Engineer: The target is the S4 domain-containing protein YaaA: MKEVKISTEYIKLDQFLKWVGVCDTGVDAKHFILDGNVKVNGELELRRGRKLYPEDKVEAGGTQFLVK

The starting antibody Fv, numbered sequentially along its heavy (HC) and light (LC) chains, is: VH: QVQLQQWGAGLLKPSETLSLTCAVYGGSISDDFWSWIRQPPGKGLEWIGEINFFEFEMYNPSLKSRVTMSVDTSKNQFSLKVSSVTAADTAVYFCARRPALSTIIDVWGKGTTVTVSS VL: QSVLTQPPSASGTPGQRVSISCSGSSSNIGLGSVWWYQQLPGTAPKLLIFANNKRPSGVPDRFSGSKSGTSASLAISGLRSEDEADYYCAAFLFSLGGRVFGTGTKVTVL

Modelled complex:
């Protein structure tokens, strides 16, 4: 579990994937998400604009992150 | 434009702790991610890890047990420590920047040669 | 051992096209983006390609990248003597949560 601290109230999922260095661009993040590679709190997430708050858990391609 | 200057002890004996520091100019350490990469003589690049000012840390799993990174916001600097060094840790060590909201490492320091004697 | 494999060397004469492969897996190149770095002798690496095929400002268009499945390729067209360097691919390793560089390719201009 990789802890990722954010300085804002929330971060959108596509911005999060760029923040942690998984995706290079918003288009890459959109396709990565739509391809079914992301779970949020254990459930498949297909929305690039999903808001992530502290304590949300993100699994991207098998790498697990905890938003803090 | 961000520039990086790095320094640290270059000659070590086995079992000592490697300690390197990198200063950030033309930007704030609070804005981005800060990486360390090493290159043994005549060999390829090995990513060591990265850190930010909010205690985000990601390490190469093969090195994680011996590596500590830190950020000093008051000095606008970040640091690498590698404990229990051996000859296998002899390398050129680079500090580098990964901009926030980017996957790329875009600015590199000039490198510091570290030699571990046998 | 590296999970991204490149040929150890490649060569060409000025004006030729040289291609460098990068072989990965479904847990890195198959899921994420590929980066390429150029390292001139005695210098730090420089970003050459990001997002599989995009060039940063200042990188000539004779450098191009591509990705297919779990493999990537860097091509240098119109080879010049200043292109003699080491080239590394890089990717995110999703199984372990980190970055990895390829084994490196030394390009020689004959």
């Amino acid at each position: 579990m990789k802890e990722v601290k954010i300085s804002t109230e929330y971060i959108k999922l596509d911005q999060f994937l760029k923040w942690v260095g998984v995706c290079d661009t918003g288009v890459d993040a959109k396709h990565f998400i739509l391809d079914g590679n992301v779970k949020v709190n254990g459930e498949l997430e297909l929305r690039r604009g999903r808001k992530l708050y502290p304590e949300d858990k993100v699994e991207a391609g098998g790498t697990q992150f905890l938003v803090k | 434009q961000v520039q990086l200057q790095q320094w640290g002890a270059g000659l070590l004996k086995p079992s000592e702790t490697l300690s390197l520091t990198c200063a950030v100019y033309g930007g704030s350490i609070s804005d981005d991610f800060w990486s360390w990469i090493r290159q043994p003589p005549g060999k390829g690049l090995e990513w060591i890890g990265e850190i930010n000012f909010f205690e985000f840390e990601m390490y190469n799993p093969s090195l994680k047990s011996r590596v500590t990174m830190s950020v000093d916001t008051s000095k606008n600097q970040f640091s690498l420590k590698v404990s229990s060094v051996t000859a296998a840790d002899t390398a050129v060590y680079f500090c580098a920047r990964r901009p926030a909201l980017s996957t790329i490492i875009d600015v590199w320091g000039k490198g510091t040669t570290v030699t571990v004697s046998s | 051992q590296s999970v991204l494999t490149q040929p150890p060397s490649a060569s060409g004469t000025p004006g030729q096209r040289v291609s460098i492969s990068c072989s990965g897996s479904s847990s890195n190149i198959g899921l994420g983006s590929v980066w390429w770095y150029q390292q001139l002798p005695g210098t730090a690496p420089k970003l050459l390609i990001f997002a599989n095929n995009k060039r940063p400002s200042g990188v000539p268009d004779r450098f191009s990248g591509s990705k297919s499945g779990t493999s990537a390729s860097l091509a240098i067209s119109g080879l010049r003597s200043e292109d003699e360097a080491d080239y590394y691919c890089a990717a995110f390793l999703f199984s372990l949560g980190g970055r990895v560089f390829g084994t490196g390719t030394k390009v020689t201009v004959l």

Analyst: Every structure and outcome here is computed, not measured.

Engineer: The first step takes HC phenylalanine 33 and isoleucine 104 to alanine, and LC leucine 31 and phenylalanine 92 to tyrosine. What happens?

Analyst: It is a poorer predicted binder, so the start remains the running best. HC Phe33 originally rests on target Trp19, and LC Phe92 on target Val22. Disturbing that hydrophobic packing may hurt, but the variant has no reliable pose.

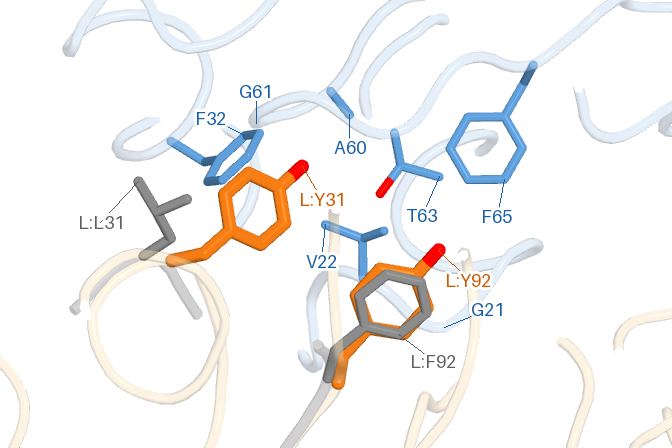
LC leucine 31 and phenylalanine 92 to tyrosine, overlaid on the earlier pose near target Val22 and Gly61, with old side chains gray, new ones orange and target residues blue. These views use one predicted model apiece and draw its polar contacts as dashes; the text follows the consensus of the predictions, so the two can differ.

Engineer: And LC lysine 54 to histidine with leucine 96 to glutamine?

Analyst: Also a poorer predicted binder. LC Lys54 makes no lasting contact, LC Leu96 only grazes target Lys2, and the new pose is uncertain, so contacts don't explain it.

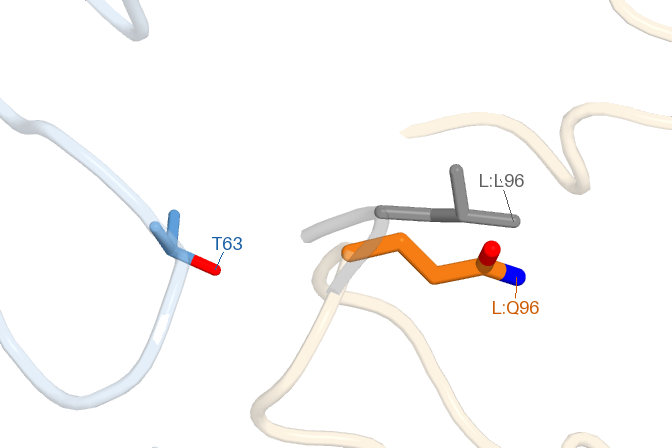
LC leucine 96 to glutamine, beside target Thr63.

Engineer: What about HC phenylalanine 54 to asparagine with LC leucine 93 to aspartate?

Analyst: That gives a better predicted binder, and both carry forward. In CDR-H2, Asn54 keeps the packing on target Lys5 but loses Ser7, while LC position 93 gives up a faint contact with target Thr63. Neither position appears to need its hydrophobic side chain.

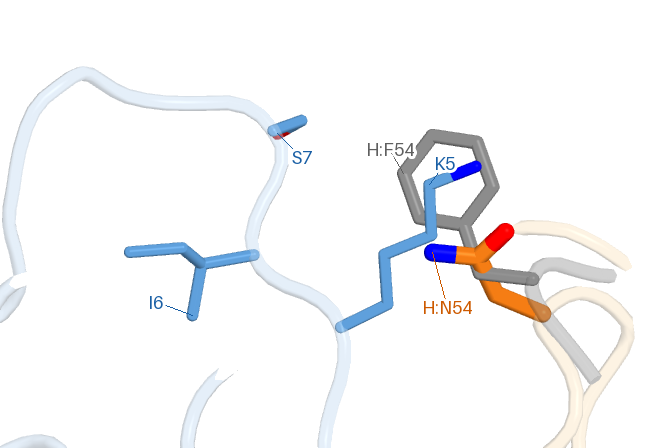
HC phenylalanine 54 to asparagine, near target Lys5 and Ser7.

Engineer: Next, HC asparagine 54 to glycine, arginine 98 to glutamate and serine 102 to aspartate, plus LC leucine 31 to aspartate?

Analyst: A far poorer predicted binder, with no dependable pose. In the running best, HC Arg98 hydrogen-bonds to the backbone of target Trp19 and Val20. Glutamate cannot donate those bonds, and added acids may repel target Asp24.

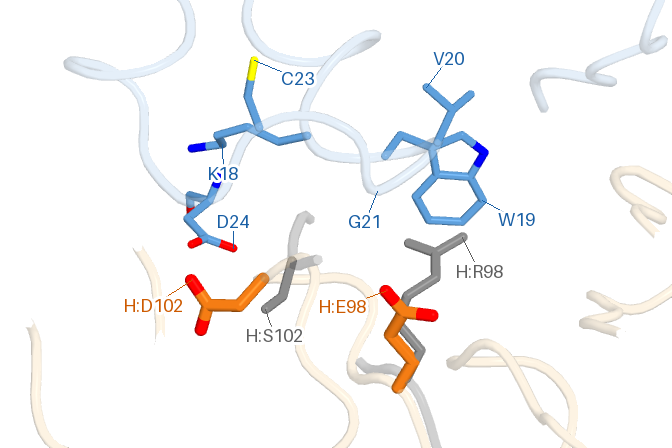
HC serine 102 to aspartate and arginine 98 to glutamate, overlaid near target Lys18, Trp19 and Asp24.

Engineer: How do HC glutamate 55 to aspartate and LC arginine 99 to lysine fare?

Analyst: They make a poorer predicted binder. HC Glu55 sits near the like-charged target Glu3, which aspartate merely brushes. Lysine loses LC Arg99's hydrogen bond to the target Gly21 backbone, suggesting that preserving charge is not enough.

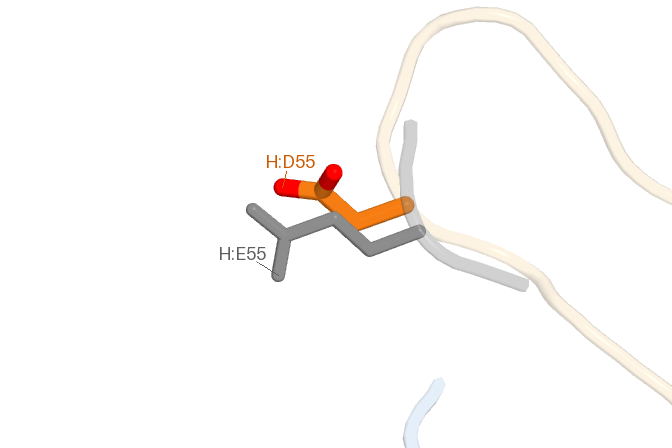
HC glutamate 55 to aspartate, with no target residue close enough to show.

Engineer: Take HC asparagine 54 to glutamate, methionine 58 to arginine and leucine 101 to tyrosine, with LC phenylalanine 94 to valine.

Analyst: The result is a much poorer predicted binder that cannot be placed confidently. LC Phe94, in CDR-L3, lies against target Val22, Phe32, Ala60 and Gly61, a patch valine probably underfills. Arginine also puts positive charge where HC Met58 meets target Lys2.

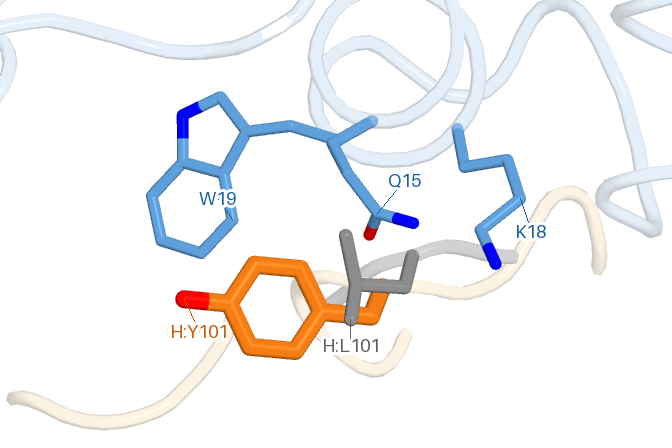
HC leucine 101 to tyrosine, overlaid near target Lys18 and Trp19.

Engineer: And HC asparagine 54 to glycine with LC phenylalanine 94 to proline?

Analyst: Again a far poorer predicted binder, its pose unresolved. Proline removes the aromatic ring and may distort the backbone that bonds to target Thr63, though the glycine's share cannot be separated.

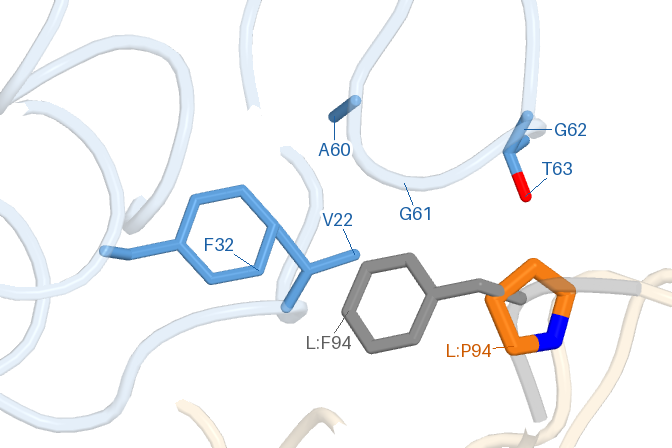
LC phenylalanine 94 to proline, overlaid near target Val22, Phe32 and Thr63.

Engineer: What of HC arginine 98 to alanine and threonine 103 to lysine?

Analyst: This is a much poorer predicted binder. Alanine cannot make the arginine's hydrogen bonds, and lysine may crowd the target loop from Gly21 to Asp24, where HC Thr103 sits. No trustworthy pose confirms either idea.

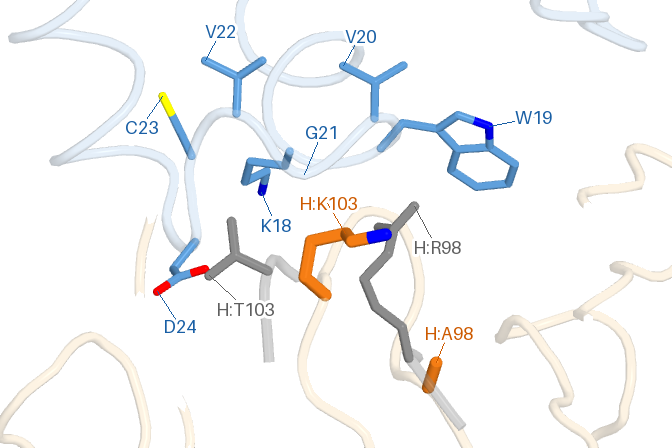
HC threonine 103 to lysine and arginine 98 to alanine, beside target Lys18 through Asp24.

Engineer: Now HC arginine 98 to leucine and serine 102 to glutamine, with LC leucine 31 to tryptophan and alanine 51 to histidine?

Analyst: A far poorer predicted binder results, without a settled pose. Leucine cannot replace the arginine's bonds either, and larger rings may not fit where LC Leu31 meets target Gly61 and LC Ala51 meets target Asp24.

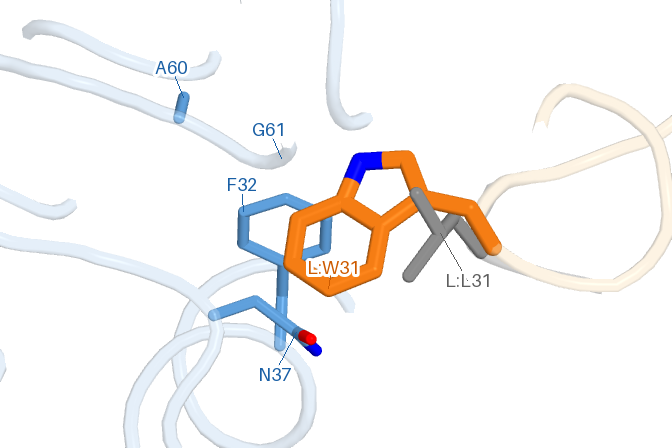
LC leucine 31 to tryptophan, overlaid near target Phe32 and Gly61.

Engineer: Then HC asparagine 54 to tyrosine and leucine 101 to isoleucine, plus LC leucine 31 to asparagine and glycine 97 to threonine?

Analyst: That too is a much poorer predicted binder. HC Leu101 leans on target Lys18 and Trp19, and branching nearer the backbone might disturb this. With four mutations and an uncertain pose, the cause stays open.

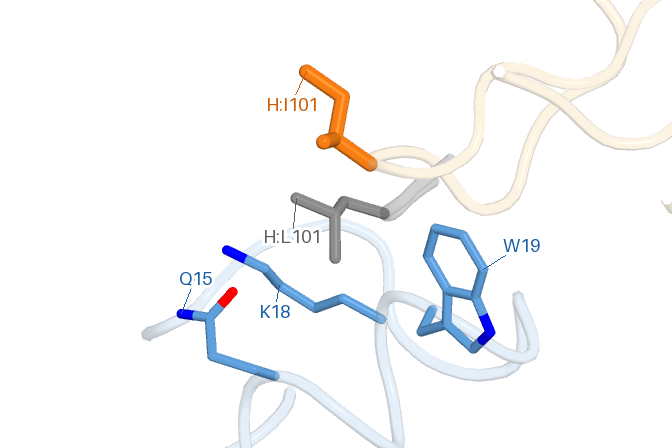
HC leucine 101 to isoleucine, overlaid near target Gln15, Lys18 and Trp19.

Engineer: What does HC threonine 103 to glycine do?

Analyst: It yields a far better predicted binder, the new running best. Threonine's packing along target Gly21 to Asp24 goes, and glycine bonds to Asp24 through its backbone. That aspartate loses a hydrogen bond from LC Ser33 but gains one from HC Ser102, plus packing from LC Phe50, while HC Arg98 settles against target Gly21. Removing the side chain seemingly lets CDR-H3 fit the loop more closely.

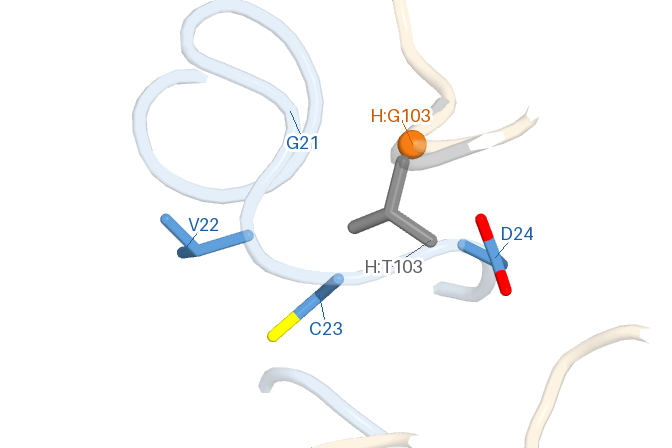
HC threonine 103 to glycine, beside target Gly21 through Asp24.

Engineer: How about HC methionine 58 to leucine and alanine 100 to glycine, with LC phenylalanine 94 to aspartate and arginine 99 to lysine?

Analyst: Together they make a far poorer predicted binder with no reliable placement. Aspartate brings charge to a nonpolar patch, and glycine removes the methyl of HC Ala100, which touches target Trp19. Either could contribute.

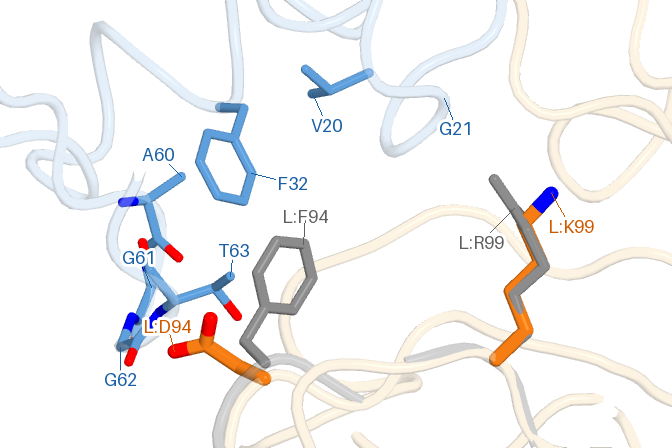
LC phenylalanine 94 to aspartate and arginine 99 to lysine, overlaid near target Gly21 and Phe32.

Engineer: And HC glutamate 55 to aspartate with LC phenylalanine 92 to arginine?

Analyst: A much poorer predicted binder, of uncertain pose. HC Glu55 now forms a salt bridge with target Lys5, which a shorter acid may miss. Arginine probably suits target Val22 and Thr63 less well than the ring it replaces.

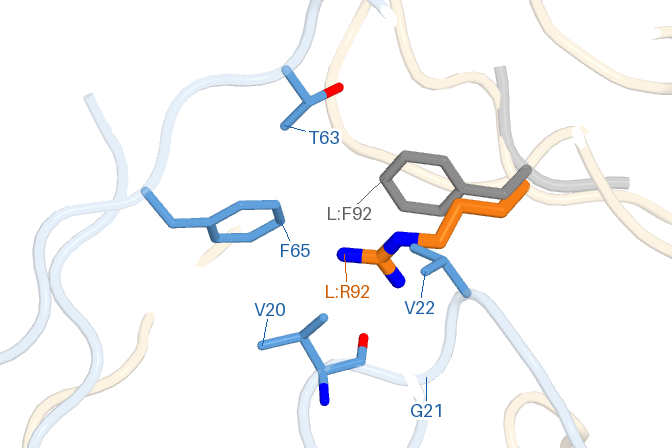
LC phenylalanine 92 to arginine, overlaid near target Val22, Thr63 and Phe65.

Engineer: Consider HC asparagine 54 to glycine and glutamate 55 to serine, with LC phenylalanine 50 to tyrosine and alanine 51 to serine.

Analyst: It is a better predicted binder, and all four join the running best. HC Gly54 only skims target Lys5, while HC Ser55 trades the salt bridge for hydrogen bonds to that lysine's backbone and to target Trp19. LC Tyr50, in the framework, and Ser51 keep their positions' contacts with target Asp24, and the serine adds a bond to target Asp28. The new bonds plausibly help, but no mutation is isolated.

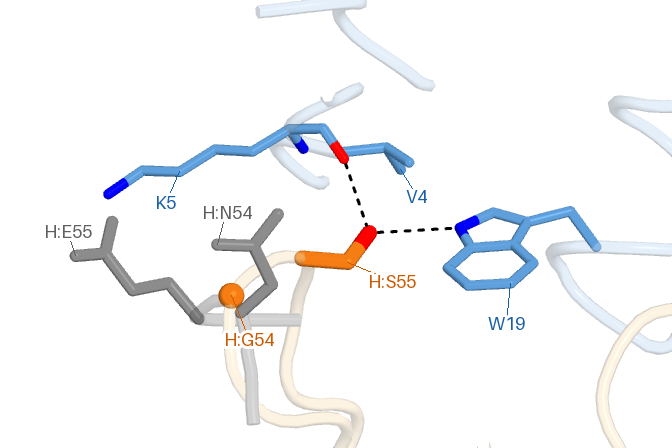
HC glutamate 55 to serine and asparagine 54 to glycine near target Lys5 and Trp19, with the old binder overlaid on the new pose.

Engineer: What follows from HC glycine 103 to asparagine and LC phenylalanine 94 to leucine?

Analyst: A far poorer predicted binder, lacking a credible pose. Asparagine restores bulk beside target Asp24, and leucine, although hydrophobic, may cover the patch around target Phe32 less fully.

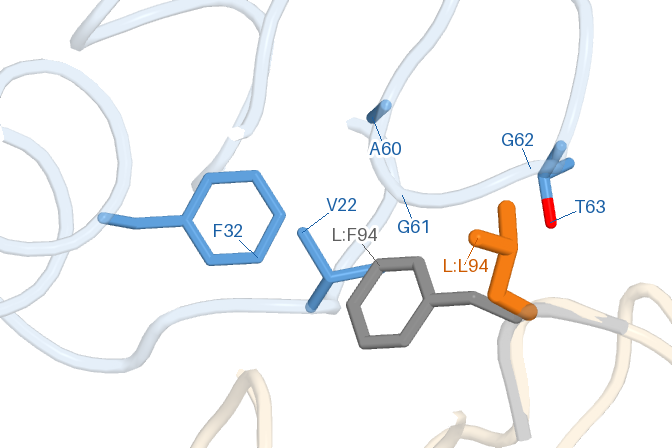
LC phenylalanine 94 to leucine, overlaid near target Val22, Phe32 and Ala60.

Engineer: And HC phenylalanine 56 to histidine and leucine 101 to glutamine, with LC serine 33 to threonine and aspartate 93 to glutamate?

Analyst: This step gives a poorer predicted binder. Histidine loses the packing on target Val4 and Val20, glutamine keeps target Lys18 but loses Trp19, and HC Ser55's bonds to target Lys5 disappear. A new bond from LC Thr33 to the target Val22 backbone apparently cannot compensate.

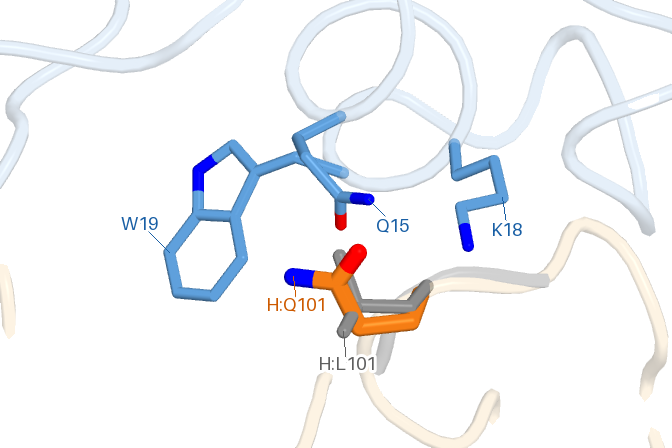
HC leucine 101 to glutamine, beside target Lys18 and Trp19.

Engineer: Which design ranks highest overall?

Analyst: The one with HC Gly54, Ser55 and Gly103 and LC Tyr50, Ser51 and Asp93, a far better predicted binder than the start: VH: QVQLQQWGAGLLKPSETLSLTCAVYGGSISDDFWSWIRQPPGKGLEWIGEINFGSFEMYNPSLKSRVTMSVDTSKNQFSLKVSSVTAADTAVYFCARRPALSGIIDVWGKGTTVTVSS VL: QSVLTQPPSASGTPGQRVSISCSGSSSNIGLGSVWWYQQLPGTAPKLLIYSNNKRPSGVPDRFSGSKSGTSASLAISGLRSEDEADYYCAAFDFSLGGRVFGTGTKVTVL

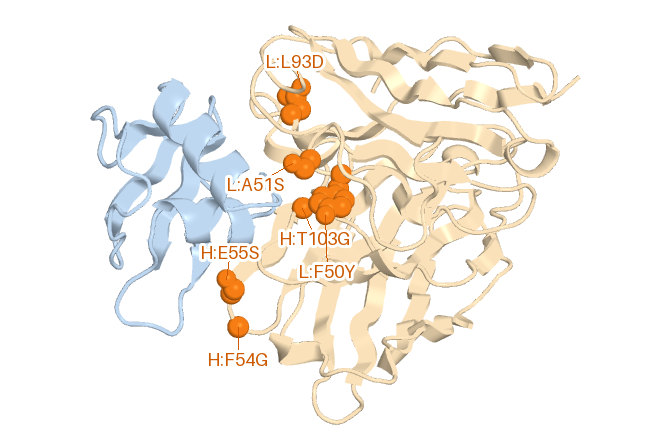
The whole final complex, target pale blue and binder pale orange, with side chains that differ from the start as orange spheres.

Engineer: So what does this target want?

Analyst: The predictions favor glycine at HC 103, the only mutation assessed alone, with backbone and small polar groups bonding to target Asp24. They favor phenylalanines at LC 92 and 94 around target Val22, HC Phe56 against target Val4 and Val20, and nonpolar HC Phe33, Ala100 and Leu101 around target Trp19. Arginines at HC 98 and LC 99 reach the target backbone, and serines at HC 55 and LC 51 add hydrogen bonds.

Judging from combined mutations, they disfavor bulk at HC 103, replacing either arginine, and putting smaller or more polar side chains on those hydrophobic contacts, especially at LC 94.